Biochemist: Which surface does this 92-residue minibinder cover on its target, a CBS domain-containing protein from a Saprospiraceae bacterium?
The target is MNIILDRPIKSIMTENLMTVGKDIIMTEVAAIFNDYNFHHIPVLDEDNRPLGMISKSDFHQLQHHFTHLELPDANEQNQKFFGSLLASEIMVDDLVCLTVDDSISDAVDIFLKNKIHSILICKDDECVGIVTPYDIIKSLVEPALMSKQ
The starting binder is MELDFPDDLSDDQMERIAQELYEEFQEKMEEVAEKGSPDEAFEALMEHKAILRQLREKAKTRAQRRMIKQVLFKMFQVYFQFLEEQEERRKQ

Computed backbone of the complex, before any changes:
């Protein structure tokens, strides 16, 4: 068993989350993606329990459809459309969650068995972090980088 | 318009209702394409989306919510196809 993979997932998770509620409109989600370098935005309820997730790639696919329109009112129609969409309508709610005490190995197993790009990490049913394959890769190389100092 | 959906819809019943809403939306958009405007197309989308949201409020499983989301995205595709067709007409 790889000793790195036995480490708790909280040791590698990203804790600096940008999250939204289910009723936020997509123009606000767009501002978040435009202003910050997040690839996933968890959608949480009022108790910080996970409801879903909006990926930047899914958002870009929706947004790219509009860039092919050359109507005189295209900008206005895009604004009306995005102003009418709620996070709850766009989010993926087929979430995979782990707890802070689960191992990195548990996350690896999930990524290998499923075609997903992130796992939400919960403590007492509240979302406290996210793990991506990048986080796992980074954890494997950081000890080696520190040893070269 | 608000519809009063039963609280105990089965998967098949909910799927049938969502499919009927989609077909009604398609027919409405065909009517709008002949004589309508982008504003009328948007209003039709909002009306059908609101009904589909009421159906979603009765969904009890993830499979039901996913099916409803798929129908909503099909409505989006019809709406954007309308906008593209309106642009082609104006270029003539």
């Amino acid at each position: 068993m790889n000793i790195i993979l036995d480490r708790p997932i909280k040791s590698i998770m990203t804790e600096n989350l940008m999250t939204v509620g289910k009723d936020i409109i997509m123009t606000e989600v767009a501002a978040i993606f435009n202003d910050y370098n997040f690839h996933h935005i968890p959608v949480l309820d009022e108790d910080n329990r996970p409801l879903g997730m909006i990926s930047k790639s899914d958002f870009h696919q929706l947004q790219h459809h509009f860039t092919h329109l050359e109507l005189p009112d295209a900008n206005e129609q895009n604004q009306k459309f995005f102003g009418s969409l709620l996070a709850s309508e766009i989010m993926v709610d087929d979430l995979v969650c782990l707890t802070v005490d689960d191992s990195i190995s548990d996350a690896v197993d999930i990524f290998l068995k499923n075609k997903i790009h992130s796992i939400l990490i919960c403590k007492d049913d509240e979302c406290v972090g996210i793990v991506t394959p990048y986080d796992i890769i980074k954890s494997l190389v950081e000890p080696a980088l520190m040893s070269k100092q | 318009m608000e519809l009063d959906f039963p609280d105990d819809l089965s998967d098949d019943q909910m799927e049938r209702i969502a499919q009927e809403l989609y077909e009604e939306f398609q027919e409405k958009m065909e009517e709008v394409a002949e004589k309508g405007s982008p504003d009328e197309a948007f209003e039709a989308l909002m009306e059908h989306k609101a009904i589909l949201r009421q159906l979603r409020e009765k969904a009890k499983t993830r499979a039901q919510r996913r099916m409803i989301k798929q129908v909503l995205f099909k409505m989006f595709q019809v709406y954007f196809q309308f906008l593209e067709e309106q642009e082609e007409r104006r270029k003539q």

Structural biologist: Its second and third helices lie across short target helices and loops. There, the target's hydrophobic F66, F81, L85 and I90 are flanked by K80 and the acidic E89, D93 and D94. All structures and outcomes here are computed, not measured.

Biochemist: What do the binder substitutions F42E and R62E do to affinity?

Structural biologist: They reduce predicted affinity. Binder F42 rests against target K80 and S84, whereas E42 forms a salt bridge with K80. Binder R62 pairs with target D94, and E62 puts a like charge there instead. Repulsion may contribute, though neither substitution appears alone.

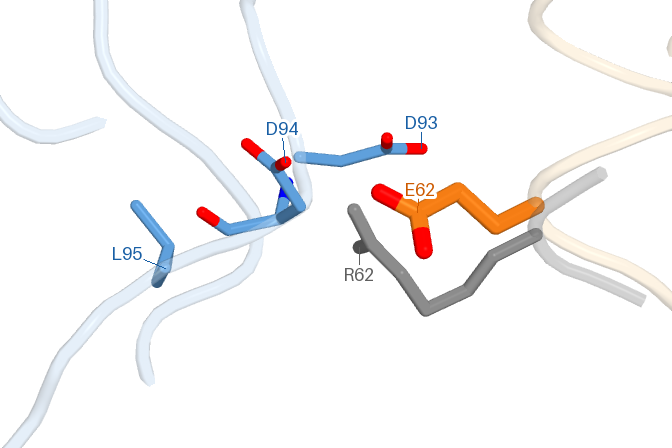
Binder R62E near target D93, D94 and L95, with the old side chain gray, the new one orange and target residues blue. These views use one predicted model apiece and draw its polar contacts as dashes; the description keeps to bonds found in a majority of the models.

Biochemist: Do R62N and Y79F improve binding?

Structural biologist: No, the prediction is roughly neutral. N62 gives up the salt bridge to target D94 but touches D93, and F79 lacks the hydroxyl that bonds to target Q77. Neither interaction seems essential, and the starting binder remains our working design.

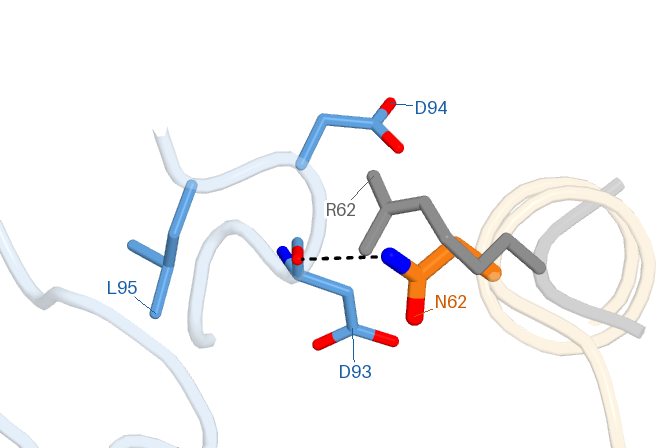
Binder R62N beside target D93, D94 and L95.

Biochemist: Is the binder improved by F42S, K69M, E87K and K91Y?

Structural biologist: It appears not; predicted binding worsens sharply. The variant has no reliable placement, so I can only reason from the old contacts. Methionine cannot reproduce binder K69's hydrogen bonds to the backbone of target I90 and M91, and serine offers target K80 less surface than phenylalanine.

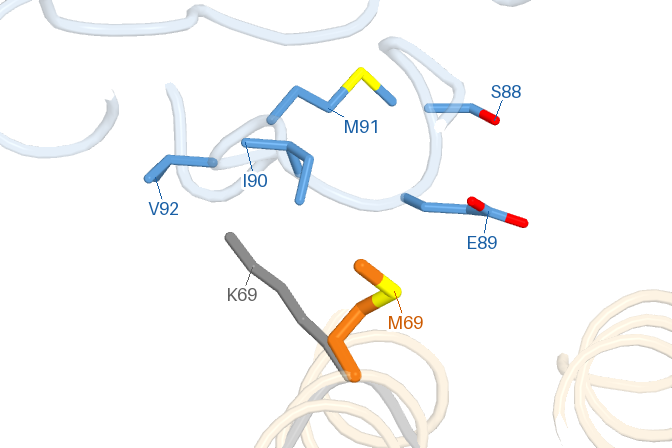
Binder K69M, overlaid on the earlier design's pose, with target S88 through V92.

Biochemist: Do K69S, Y79W and L83V damage the interface?

Structural biologist: Yes, modelled binding suffers badly. The short S69 bonds to the backbone of target E89 instead of I90 and M91. W79 leans on target Q77 without the hydrogen bond, and V83 trades target L71 for A74. Lost reach at binder positions 69 and 83 is a plausible cause.

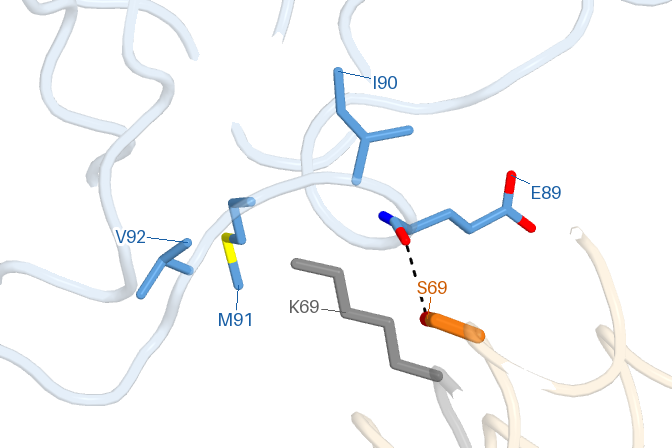
Binder K69S beside target E89, I90, M91 and V92.

Biochemist: What happens to affinity with R62K, L72I, F80Y and L83V?

Structural biologist: It is predicted to fall steeply, with no dependable pose. These conservative substitutions disturb binder L72 against target E89, binder F80 against target H65, F66 and F81, and binder L83 against target L69 and L71. L83V recurs, which makes it a suspect without isolating it.

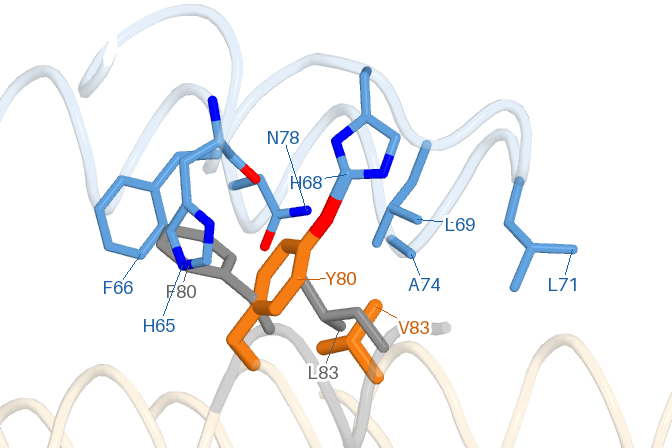
Binder F80Y and L83V near target H65, F66, L69 and L71.

Biochemist: Do F42K, R65E, Y79M and E87M help binding?

Structural biologist: No, they make predicted binding much worse, and the placement is uncertain. In the old pose, K42 would face target K80, and E65 would turn a salt bridge with target D93 into a meeting of acids. Either repulsion could matter.

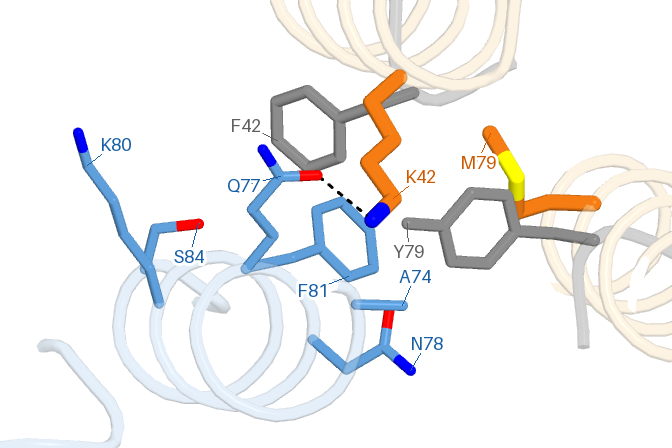
Binder F42K and Y79M near target Q77, K80, F81 and S84.

Biochemist: Is the design better with F42M, R65K, E84D and R90S?

Structural biologist: It appears not; the prediction hardly changes. M42 preserves packing against target K80 and reaches F81, so a flexible hydrophobic side chain seems acceptable. K65 and D84 now only graze target D93 and L69, respectively, and binder position 90 stays peripheral.

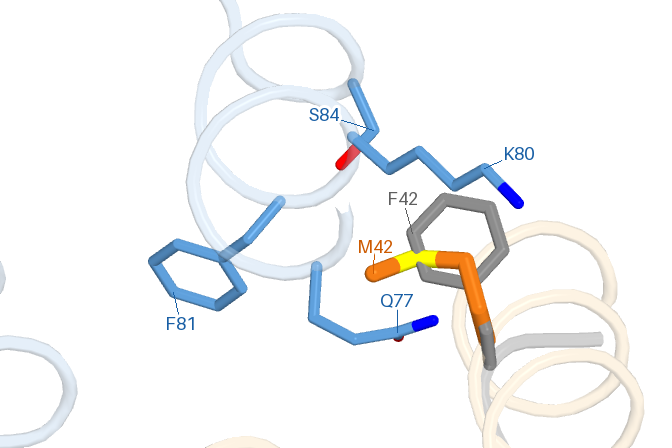
Binder F42M with target Q77, K80, F81 and S84.

Biochemist: Do R62I, F73I and F80V harm the interface?

Structural biologist: Yes, binding is expected to suffer. I62 has no charge to offer target D94, I73 largely withdraws from target I90, and V80 loses target H65 and F81 while keeping F66. Replacing aromatic rings with smaller side chains probably underfills the hydrophobic patch.

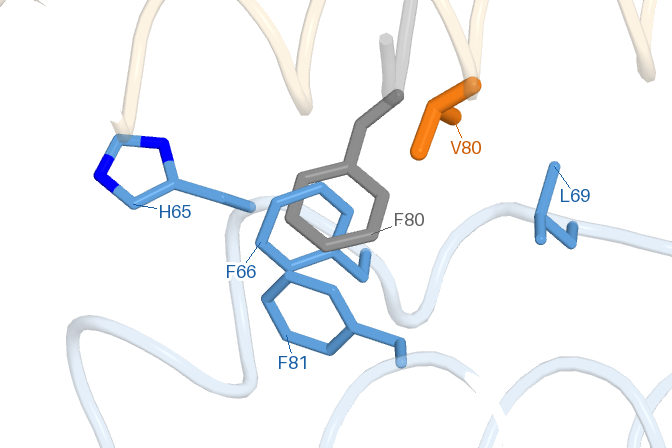
Binder F80V with target H65, F66, L69 and F81.

Biochemist: How do K49Q, F80Y and Q86L affect affinity?

Structural biologist: They leave predicted affinity about the same. Q49 hydrogen-bonds to target E89, while binder R53 takes over the lysine's salt bridge, perhaps compensating. Y80 sits against target F66 and L69, and binder position 86 makes no lasting contact. F80Y alone therefore seems unlikely to explain the earlier collapse.

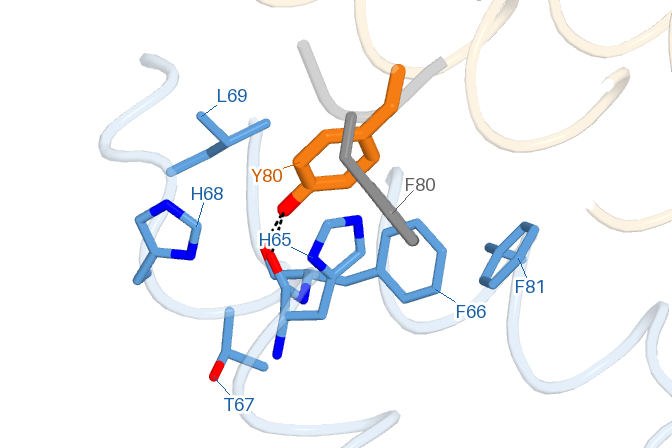
Binder F80Y near target H65, F66, L69 and F81.

Biochemist: Do E40L and E87A improve binding?

Structural biologist: Yes, in the prediction, and this becomes the working design. Binder position 40 has no stable target contact either way. A87 keeps the glutamate's contact with target L71 and adds E70, which binder K91 also meets. Removing an acid near target E70 may ease the approach, though E40L could contribute indirectly.

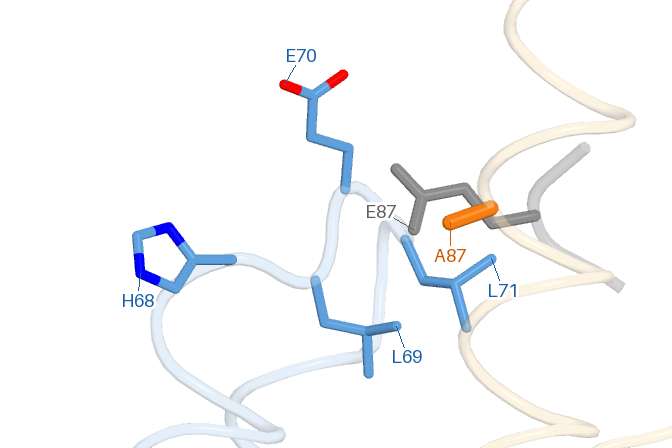
Binder E87A beside target H68, L69, E70 and L71.

Biochemist: Is that binder improved by L45W, K49H, F76A and K91R?

Structural biologist: It appears so in the model, and all four carry forward. W45 extends the leucine's contact with target F81 to L85 and hydrogen-bonds to S84. A76 keeps target F81 but gives up L85, so the tryptophan may cover what the phenylalanine vacates. H49 replaces the salt bridge to target E89 with a hydrogen bond, and R91 maintains the lysine's pairing with target E70.

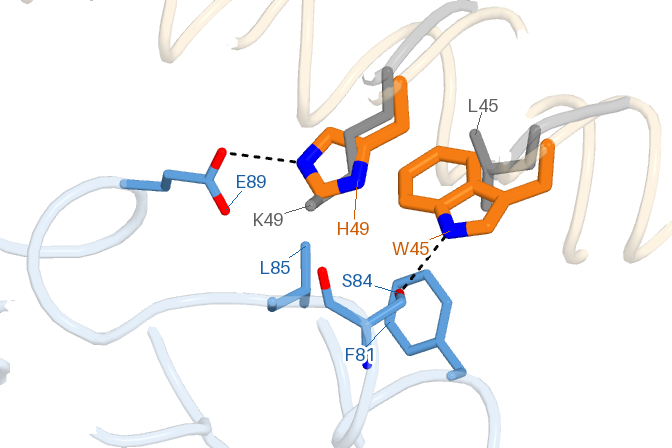
Binder K49H and L45W with target F81, S84, L85 and E89.

Biochemist: Do P38V, R62H and K69R damage the interface?

Structural biologist: No, they benefit predicted binding and join the working design. V38 settles against target Q77, which the proline only brushes. H62 exchanges the salt bridge to target D94 for a hydrogen bond to D93. R69 keeps the lysine's links to target D58 and I90 and also bonds to the M91 backbone. Arginine's broad hydrogen-bonding tip plausibly suits that spot, but the credit is shared.

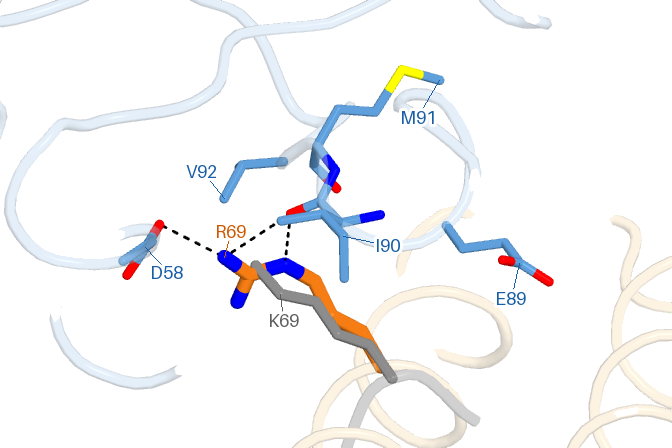
Binder K69R with target D58, E89, I90, M91 and V92.

Biochemist: What do S10T and Q77E do to affinity?

Structural biologist: They leave it essentially unchanged in the prediction. Binder position 10 lies in a loop off the interface. Binder Q77 merely skims target Q61, and E77 gains a hydrogen bond to target H65, with no evident reward. We keep the working design.

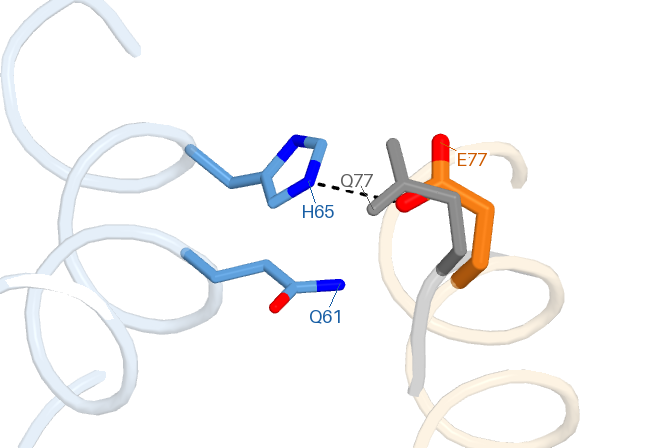
Binder Q77E with target Q61 and H65.

Biochemist: Do D12A and Q26K strengthen binding?

Structural biologist: No, the computed effect is about neutral. Both sit in the binder's first helix, without sustained target contact before or after.

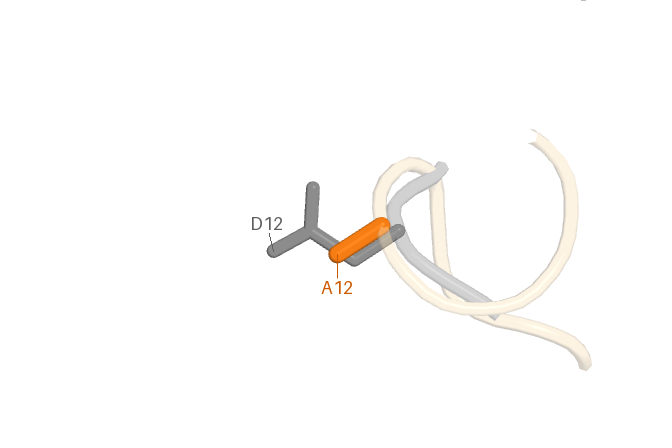
Binder D12A, with no target residue close enough to draw.

Biochemist: Is the binder improved by E23A, A63K and Q77E?

Structural biologist: It appears not; predicted binding stays level. Binder positions 23 and 63 remain out of contact, and E77 again bonds to target H65. An extra hydrogen bond may only repay the cost of stripping water from its partners.

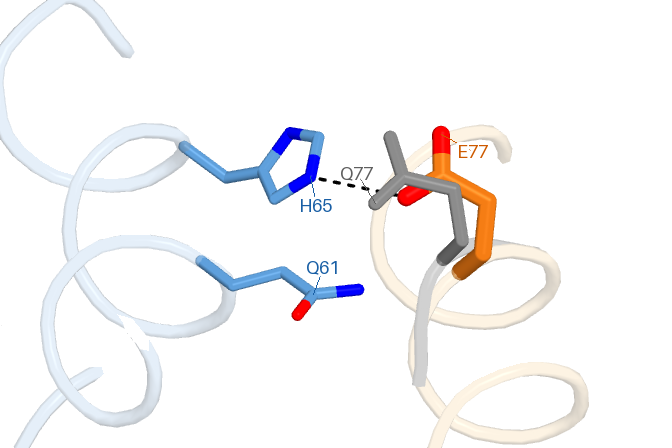
Binder Q77E beside target Q61 and H65.

Biochemist: Do E24Q, G36H and K74R hurt the interface?

Structural biologist: No, modelled binding holds, without a gain. None of these binder positions engages the target steadily with either side chain.

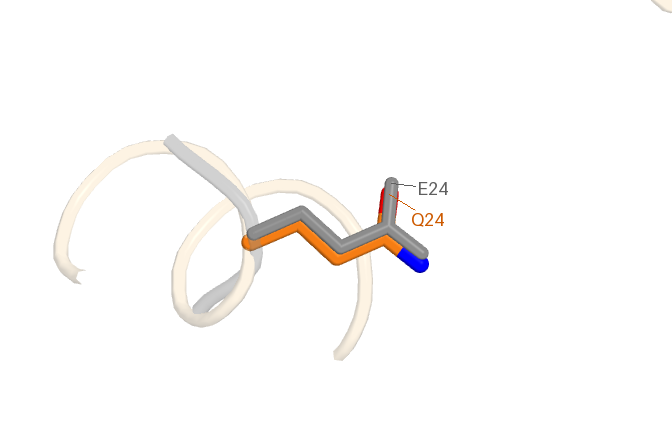
Binder E24Q, with no target residue near enough to show.

Biochemist: What do W45N, R69P, Y79F and F80G do to affinity?

Structural biologist: They greatly reduce predicted affinity, leaving no trustworthy pose. N45 and G80 remove rings that cover target F81. P69 cannot make the arginine's bonds to target D58, I90 and M91. Proline and glycine may also destabilize the binder's third helix. Y79F seems less suspect, having been tolerated earlier.

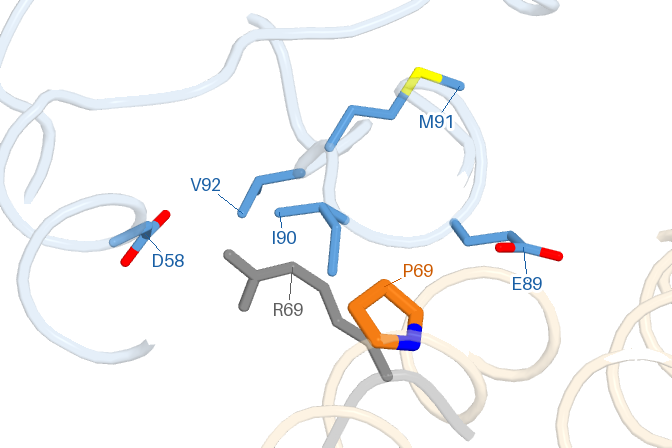
Binder R69P with target D58, E89, I90, M91 and V92.

Biochemist: Which design comes out best, and what does this target want?

Structural biologist: The working design, carrying P38V, E40L, L45W, K49H, R62H, K69R, F76A, E87A and K91R. Its predicted binding is far better than at the start, and its modelled interface is confident.
Its sequence is MELDFPDDLSDDQMERIAQELYEEFQEKMEEVAEKGSVDLAFEAWMEHHAILRQLREKAKTHAQRRMIRQVLFKMAQVYFQFLEEQAERRRQ

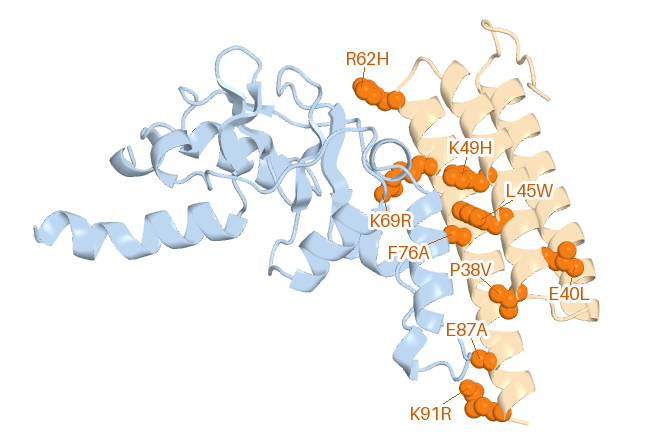
The final complex, with the target pale blue, the binder pale orange and side chains that differ from the start as orange spheres.

Structural biologist: The predictions favor an aromatic center: binder W45 on target F81 and L85, binder F73 on target L62 and I90, and binder F80 on target L62 and F81. Alanine suffices at binder position 76 alongside W45. Around that center, they favor a long, basic donor at binder position 69 for target D58 and the I90 and M91 backbone. Binder H49 and R53 serve target E89, while binder H62, R65 and R66 address target D93 and D94. Hydrophobic side chains suit binder positions 38, 42 and 83, and a small, uncharged one suits 87.

Since substitutions come in groups, the warnings are inferences. The predictions argue against acids facing target D93 and D94, lysine facing target K80, losing the basic side chain at binder position 69, shrinking binder positions 45, 73, 80 or 83, and putting helix breakers in the binder's third helix.